# A helical minibinder against NADH-quinone oxidoreductase subunit E

The starting design is a 64-residue minibinder that lays two helices against NADH-quinone oxidoreductase subunit E.

Target sequence: MKLSKTEIEAIQHEMTLYEDPGAATIEALKIVQEHRGWVSDESLEAAAAVVGVTPTQMEAVATFYNLIFRQPVGRHVIMICDSISCYLTGYEEILAYLKKTLGIEFGQTTPDNRFTLLPICCLGNCDNGPAMRINTDYHGRLTPDKVDAILAEYP

Starting binder: SELIRMIIEDFLENARREYMYLRRYIREQGYEPDSERVREIEELFLRLMRKRYLRMMRVVRALQ

Predicted structure:
């Protein structure tokens, strides 16, 4: 597997922004995901070679950042916020409702390839908990009825 | 290293933001500072932070 010239040039540019080029690892993973939708083993290994870190090191970073998808995802990615603000406003109820409604656990995709469910810490929308992100859309002040209406917007 | 520093800084920034929200929430709810409710909320915050800290440290160790 080879990264595209565009990907390599973008990663190399990020490497110039740091005293230690290995610091570009997070941005390299984001670049690959922007081009490919998720980060495969092959593309992770290729990105590690460009940055100059081991595949094991890049894997550790990719696994730490939940916004980096290490498996194919459905058409829509639901990321539910598990920050303190969301816990205090009803996170556990909304998560349980999502799991029941979609019939999946964290890291799974619905059989029709429509939704993937993932956790994320702090979305920066603390005043509007409970919150989730679907793709790039933020949804706050969630209730089960709102969840139903929101999910219907993502065919 | 720069990468390790960035990862630790991301953790600390998120923890600080959530702690500031927690203090505001407690104040706005009117809870007494030494009440059982505040203790429960602070214990929840610490539990969430410990879980995230452990995840961060696994990455830091892998990078060393």
């Amino acid at each position: 597997m080879k990264l595209s010239k565009t990907e390599i040039e973008a990663i190399q540019h990020e490497m110039t922004l740091y005293e230690d080029p290995g610091a570009a690892t997070i941005e390299a993973l984001k670049i690959v995901q922007e081009h490919r939708g998720w980060v495969s083993d092959e593309s992770l290994e290729a990105a590690a070679a460009v940055v100059g870190v081991t595949p094991t090191q890049m894997e550790a970073v990719a696994t730490f950042y939940n916004l980096i998808f290490r498996q194919p995802v459905g058409r829509h990615v639901i990321m539910i916020c598990d920050s303190i603000s969301c816990y205090l406003t009803g996170y556990e109820e909304i998560l349980a409702y999502l799991k029941k409604t979609l019939g999946i656990e964290f890291g799974q995709t619905t059989p029709d390839n429509r939704f993937t469910l993932l956790p994320i810490c702090c979305l920066g929308n603390c005043d509007n908990g409970p919150a989730m992100r679907i793709n790039t859309d933020y949804h706050g002040r969630l209730t089960p009825d709102k969840v139903d209406a929101i999910l219907a917007e993502y065919p | 290293s720069e990468l390790i520093r960035m990862i630790i800084e991301d953790f600390l920034e998120n923890a600080r933001r959530e702690y500031m929200y927690l203090r505001r929430y407690i104040r706005e709810q009117g809870y007494e500072p030494d009440s059982e409710r505040v203790r429960e909320i602070e214990e929840l915050f610490l539990r969430l932070m410990r879980k995230r800290y452990l995840r961060m440290m696994r990455v830091v160790r892998a990078l060393q």

Helix 1 begins beside target Tyr18 and Ala23, passes target Tyr65, and reaches target Asp127 and Leu88. Helix 2 returns across two hydrophobic target patches, one formed by Ile84, Tyr87 and Leu88, the other by Ala60, Val61 and Phe64.

All structures and binding outcomes here are computed predictions, not experimental measurements. Each step modifies the template, the best design so far. Residues belong to the binder unless marked as the target's.

## Step 1: R17Y+V59Y

Variant R17Y+V59Y is predicted to lower affinity. Tyr17 adds target Cys126 to the existing contact with target Cys122. On helix 2, Tyr59 trades target Val61 for Thr63, while Asp10 elsewhere loses its hydrogen bond to target Tyr65. Tyrosine may be too bulky at position 59, but either substitution could be responsible.

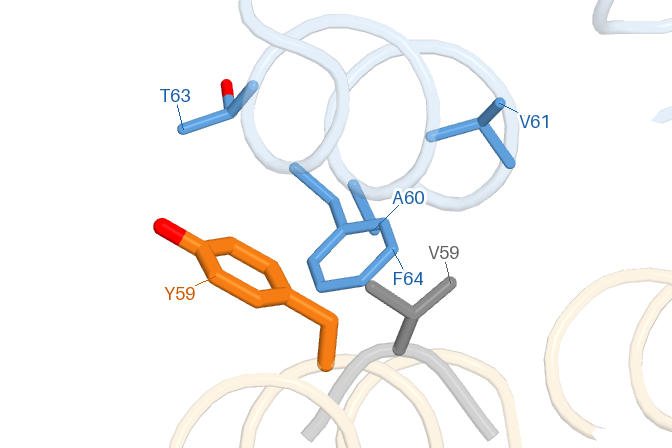
V59Y near target Ala60, Val61, Thr63 and Phe64, with the old side chain gray, the new one orange and target residues blue. Dashes in these pictures mark polar contacts in a single prediction; some don't hold up in repeat predictions, and the text doesn't count them.

## Step 2: I7F+Y25I

In predicted binding, the I7F+Y25I variant is impaired. Both helix 1 positions gain neighbors: Phe7 reaches target Val61, and Ile25 reaches target Thr89 and Asp127. However, Asp10 again loses its hydrogen bond to target Tyr65, which may outweigh the added packing.

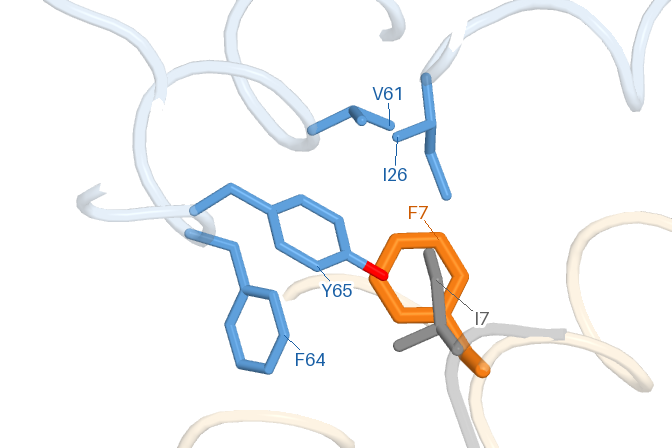
I7F beside target Ile26, Val61, Phe64 and Tyr65.

## Step 3: Y21Q+L44N

Y21Q+L44N appears neutral for modelled binding and is not kept. Gln21 retains target Cys126 but leaves target Ser85. Polar Asn44 gives up most of leucine's contact with target Ile84 and Tyr87, and Glu18 loses its hydrogen bond to the target Ile84 backbone. The contacts do not explain this tolerance.

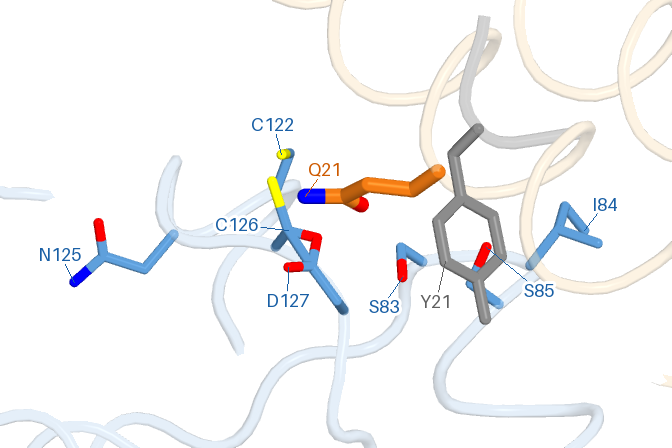
Y21Q near target Ser85, Cys126 and Asp127.

## Step 4: D10E

The computed interaction of the D10E variant gains strength over the template, and the substitution is carried forward. Both carboxylates hydrogen-bond from helix 1 to target Tyr65. No new contact appears and some others lapse, so glutamate's extra methylene may simply let that bond form more comfortably.

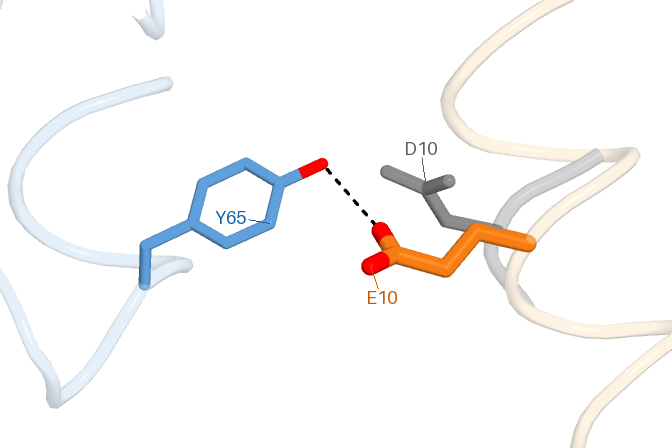
D10E beside target Tyr65.

## Step 5: R52N

On this prediction, R52N would make binding weaker. Arg52, on helix 2, forms a salt bridge with target Asp82, hydrogen-bonds to its backbone and rests against target Cys121. Short, neutral asparagine only grazes that cysteine, so the lost polar interactions are the likely cost.

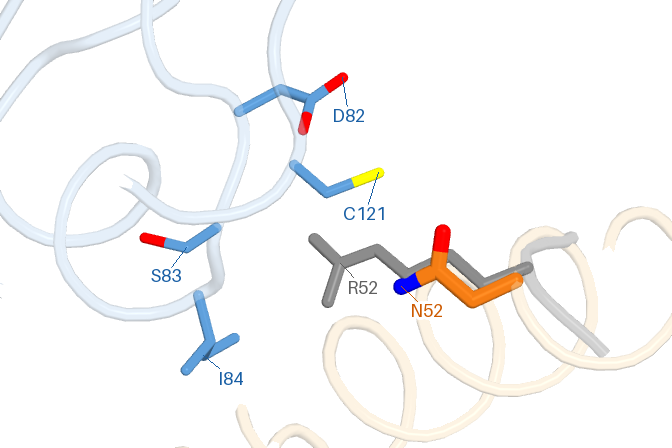
R52N near target Asp82 and Cys121.

## Step 6: R55H

Predicted binding, given R55H, stays level. Arg55 lies against target Phe64 and hydrogen-bonds to the backbone of target Thr63 and Phe64. Histidine contacts and hydrogen-bonds to target Thr63, apparently an adequate replacement. The template keeps arginine.

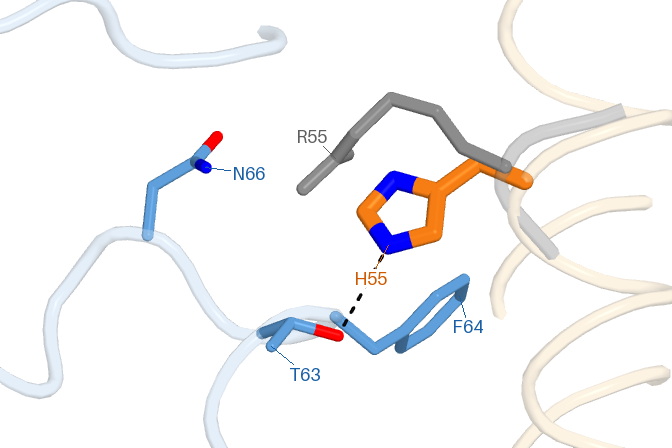
R55H beside target Thr63, Phe64 and Asn66.

## Step 7: R52L

Variant R52L is computed to be affinity-lowering. Leucine cannot reproduce arginine's bonds to target Asp82 and finds no lasting contact of its own. A polar and a nonpolar replacement both fall short, suggesting that charge and reach matter here.

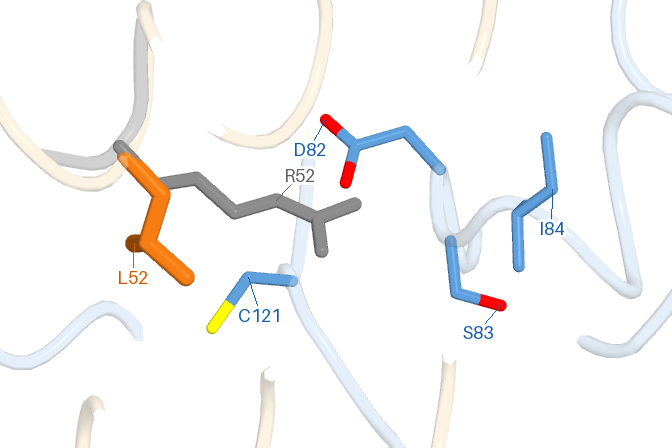
R52L near target Asp82 and Cys121.

## Step 8: E10D+Y21F+F45L

In modelled binding, the E10D+Y21F+F45L variant is impaired. Phe21 keeps tyrosine's contacts with target Ser85 and Cys126, Leu45 meets target Ile84 more fully, and Asp10 still bonds to target Tyr65. Reversing step 4 is the plausible cause, although the other substitutions may contribute.

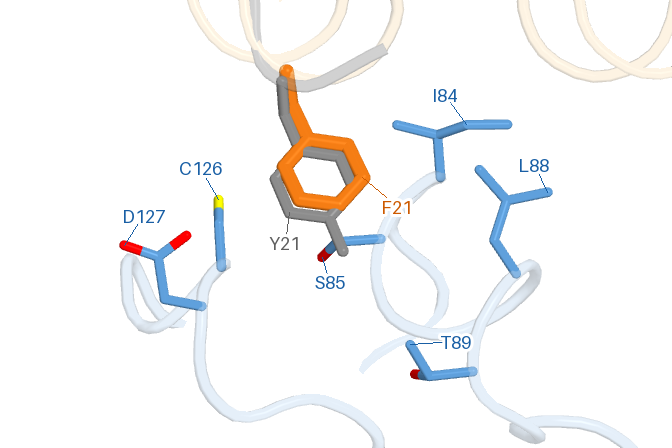
Y21F near target Ser85 and Cys126.

## Step 9: Y21F+Y25E+R52A

Y21F+Y25E+R52A amounts to a large loss for predicted binding. Ala52 forfeits the interactions with target Asp82 and Cys121, Phe21 leaves target Cys126, and Glu25 puts a charge against hydrophobic target Leu88. The drop exceeds those of steps 5 and 7, so the helix 1 substitutions may compound the loss of arginine.

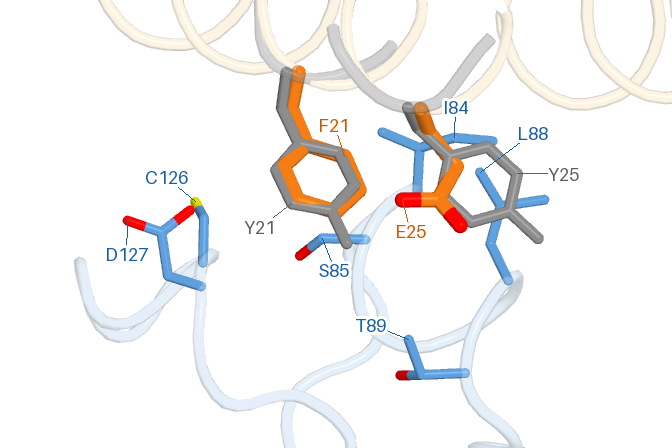
Y21F+Y25E near target Ser85, Leu88 and Cys126.

## Step 10: L3M+R24L+L44M

The computed interaction of L3M+R24L+L44M loses much strength against the template. Leu24 abandons arginine's salt bridge with target Asp127. Met3 trades target Ile26 for Val61, and Met44 trades target Ile84 for Leu88. Glu18 also releases target Ile84, but step 3 tolerates that. The salt bridge is therefore a reasonable suspect, though untested alone.

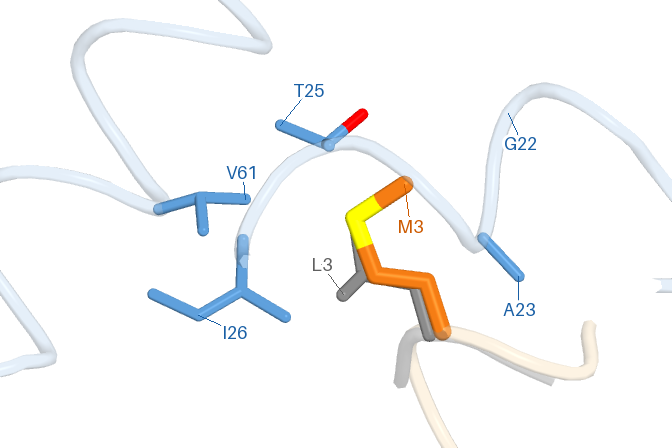
L3M among target Ala23, Thr25, Ile26 and Val61.

## Step 11: Y21I

On this prediction, Y21I would make binding no different, so the template stands. Where tyrosine rests against target Ser85 and Cys126, isoleucine only brushes them and their neighbors. The aromatic ring seems to contribute little.

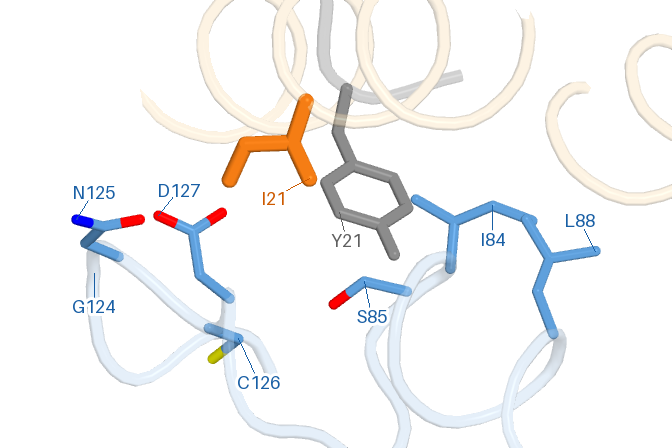
Y21I near target Ser85, Asn125, Cys126 and Asp127.

## Step 12: E2Q+A62V

Predicted binding, given E2Q+A62V, rises, and both substitutions enter the template. At the start of helix 1, Gln2 keeps the hydrogen bonds to the backbone of target Glu19 and Asp20 while removing a negative charge beside them. Arg5 gains a salt bridge with target Glu19.

Near the end of helix 2, Val62 settles against target Thr56, Gln57 and Ala60, a surface alanine scarcely reaches. Reduced repulsion, fuller packing or both could explain the gain.

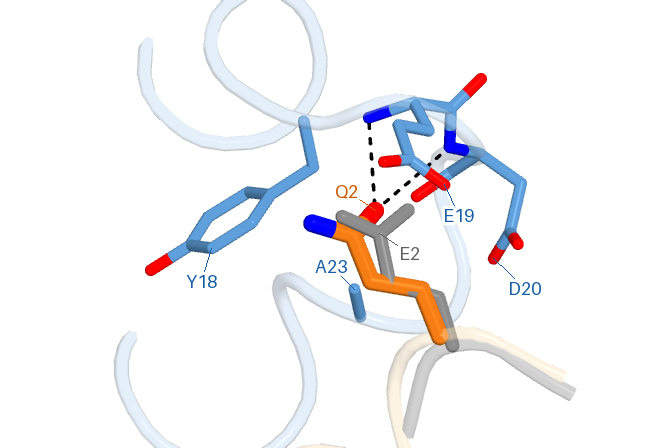
E2Q beside target Tyr18, Glu19, Asp20 and Ala23.

## Step 13: Y21D

Variant Y21D is predicted to preserve affinity, leaving the template as it is. Aspartate makes only glancing contact with tyrosine's partners, target Ser85 and Cys126, again suggesting a permissive position. Arg5 loses its salt bridge without evident cost.

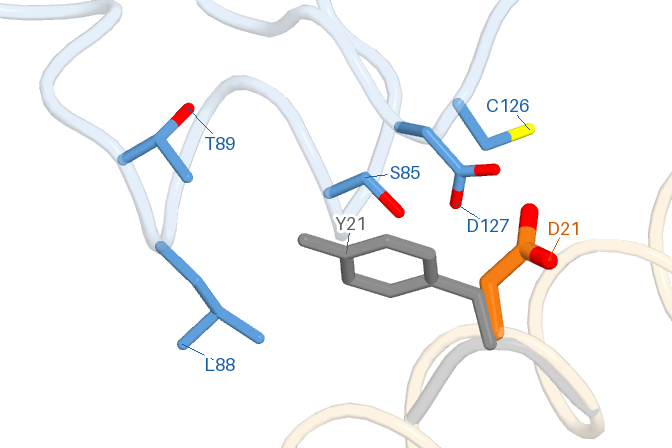
Y21D near target Ser85, Cys126 and Asp127.

## Step 14: I8V

In computed binding, the I8V variant is unchanged, and it is not adopted. Neither side chain at this helix 1 position makes persistent contact with the target, which probably explains why trimming it matters little.

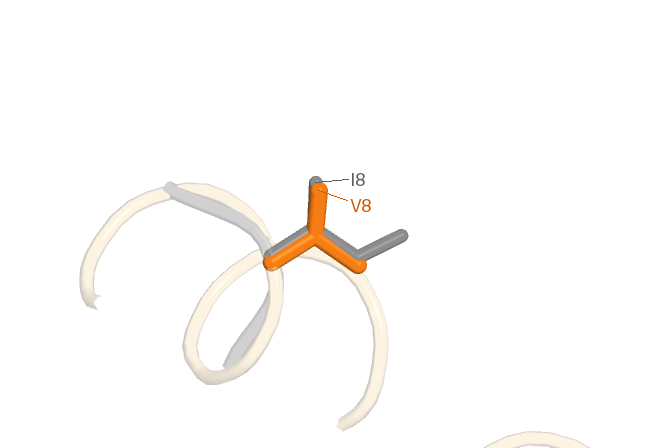
I8V, with no target residue close enough to draw.

## Step 15: Y21D+I41V+V59L

Y21D+I41V+V59L emerges as a gain for predicted binding and becomes the template. Leu59 adds target Val61 to valine's contacts with target Ala60 and Phe64. The smaller Val41 still meets target Leu88, while Asp21 only skims the surface. Since Y21D alone is neutral, the helix 2 substitutions are likelier contributors. Leucine may fill its hydrophobic patch better, but its effect is not isolated.

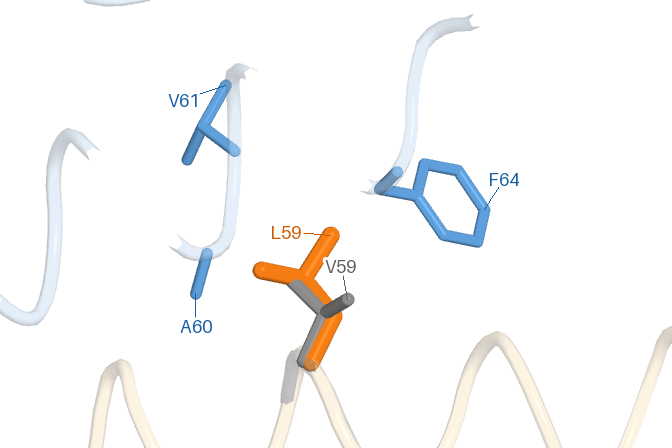
V59L against target Ala60, Val61 and Phe64.

## Step 16: R55K

The modelled interaction of the R55K variant keeps the strength of the template, which retains arginine. Lysine stays against target Phe64 but loses the hydrogen bonds to the target backbone. Together with step 6, this suggests that those bonds are dispensable.

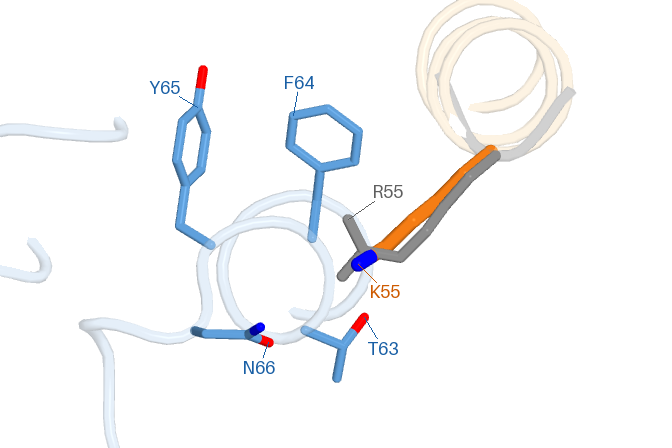
R55K beside target Thr63 and Phe64.

## Step 17: M56V

On this prediction, M56V would leave binding much the same, and methionine stays. Valine still reaches target Phe64 from helix 2, so a shorter hydrophobic side chain appears sufficient. Arg55 loses its bond to the target Thr63 backbone, again without apparent penalty.

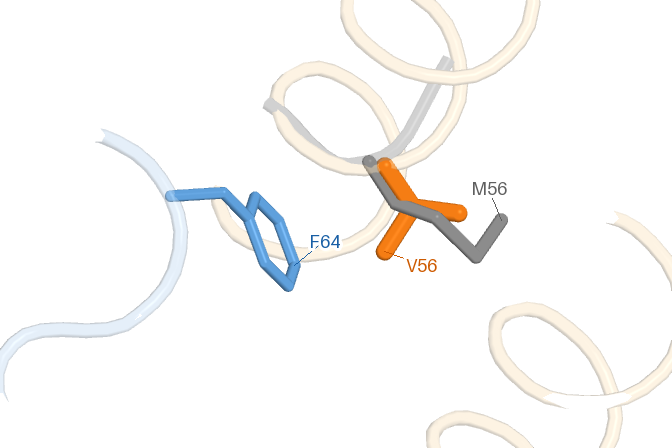
M56V beside target Phe64.

## The resulting design: E2Q+D10E+Y21D+I41V+V59L+A62V

The best design comes from step 15 and includes the substitutions from steps 4 and 12. It is predicted to bind far better than the start, with a confidently modelled interface.

Final binder: SQLIRMIIEEFLENARREYMDLRRYIREQGYEPDSERVREVEELFLRLMRKRYLRMMRLVRVLQ

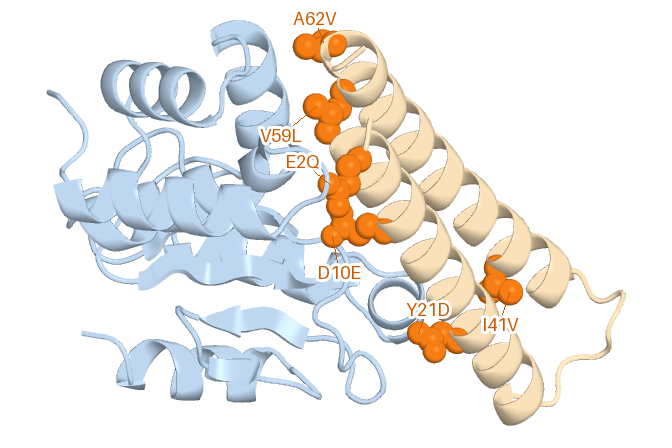
The final complex, with the target pale blue, the binder pale orange and side chains that differ from the start as orange spheres.

## What this target wants from a binder

The predictions favor hydrophobic packing supported by well-placed polar side chains. The clearest preferences are for Arg52 opposite target Asp82, and for glutamate over aspartate at position 10 opposite target Tyr65.

Combined substitutions suggest keeping Arg24 for target Asp127, placing neutral Gln2 beside the target's acidic Glu19 and Asp20, and using aliphatic Leu59 and Val62 around target Ala60. Nonpolar residues at positions 41, 44, 45 and 48 cover the patch around target Ile84, although one variant tolerates Asn44. Positions 8, 55, 56 and especially 21 allow some variation.

The predictions disfavor removing Arg52 or shortening Glu10. Less certainly, they argue against losing Arg24 or Tyr25, an acidic residue at position 2, and aromatic rings at positions 7 and 59.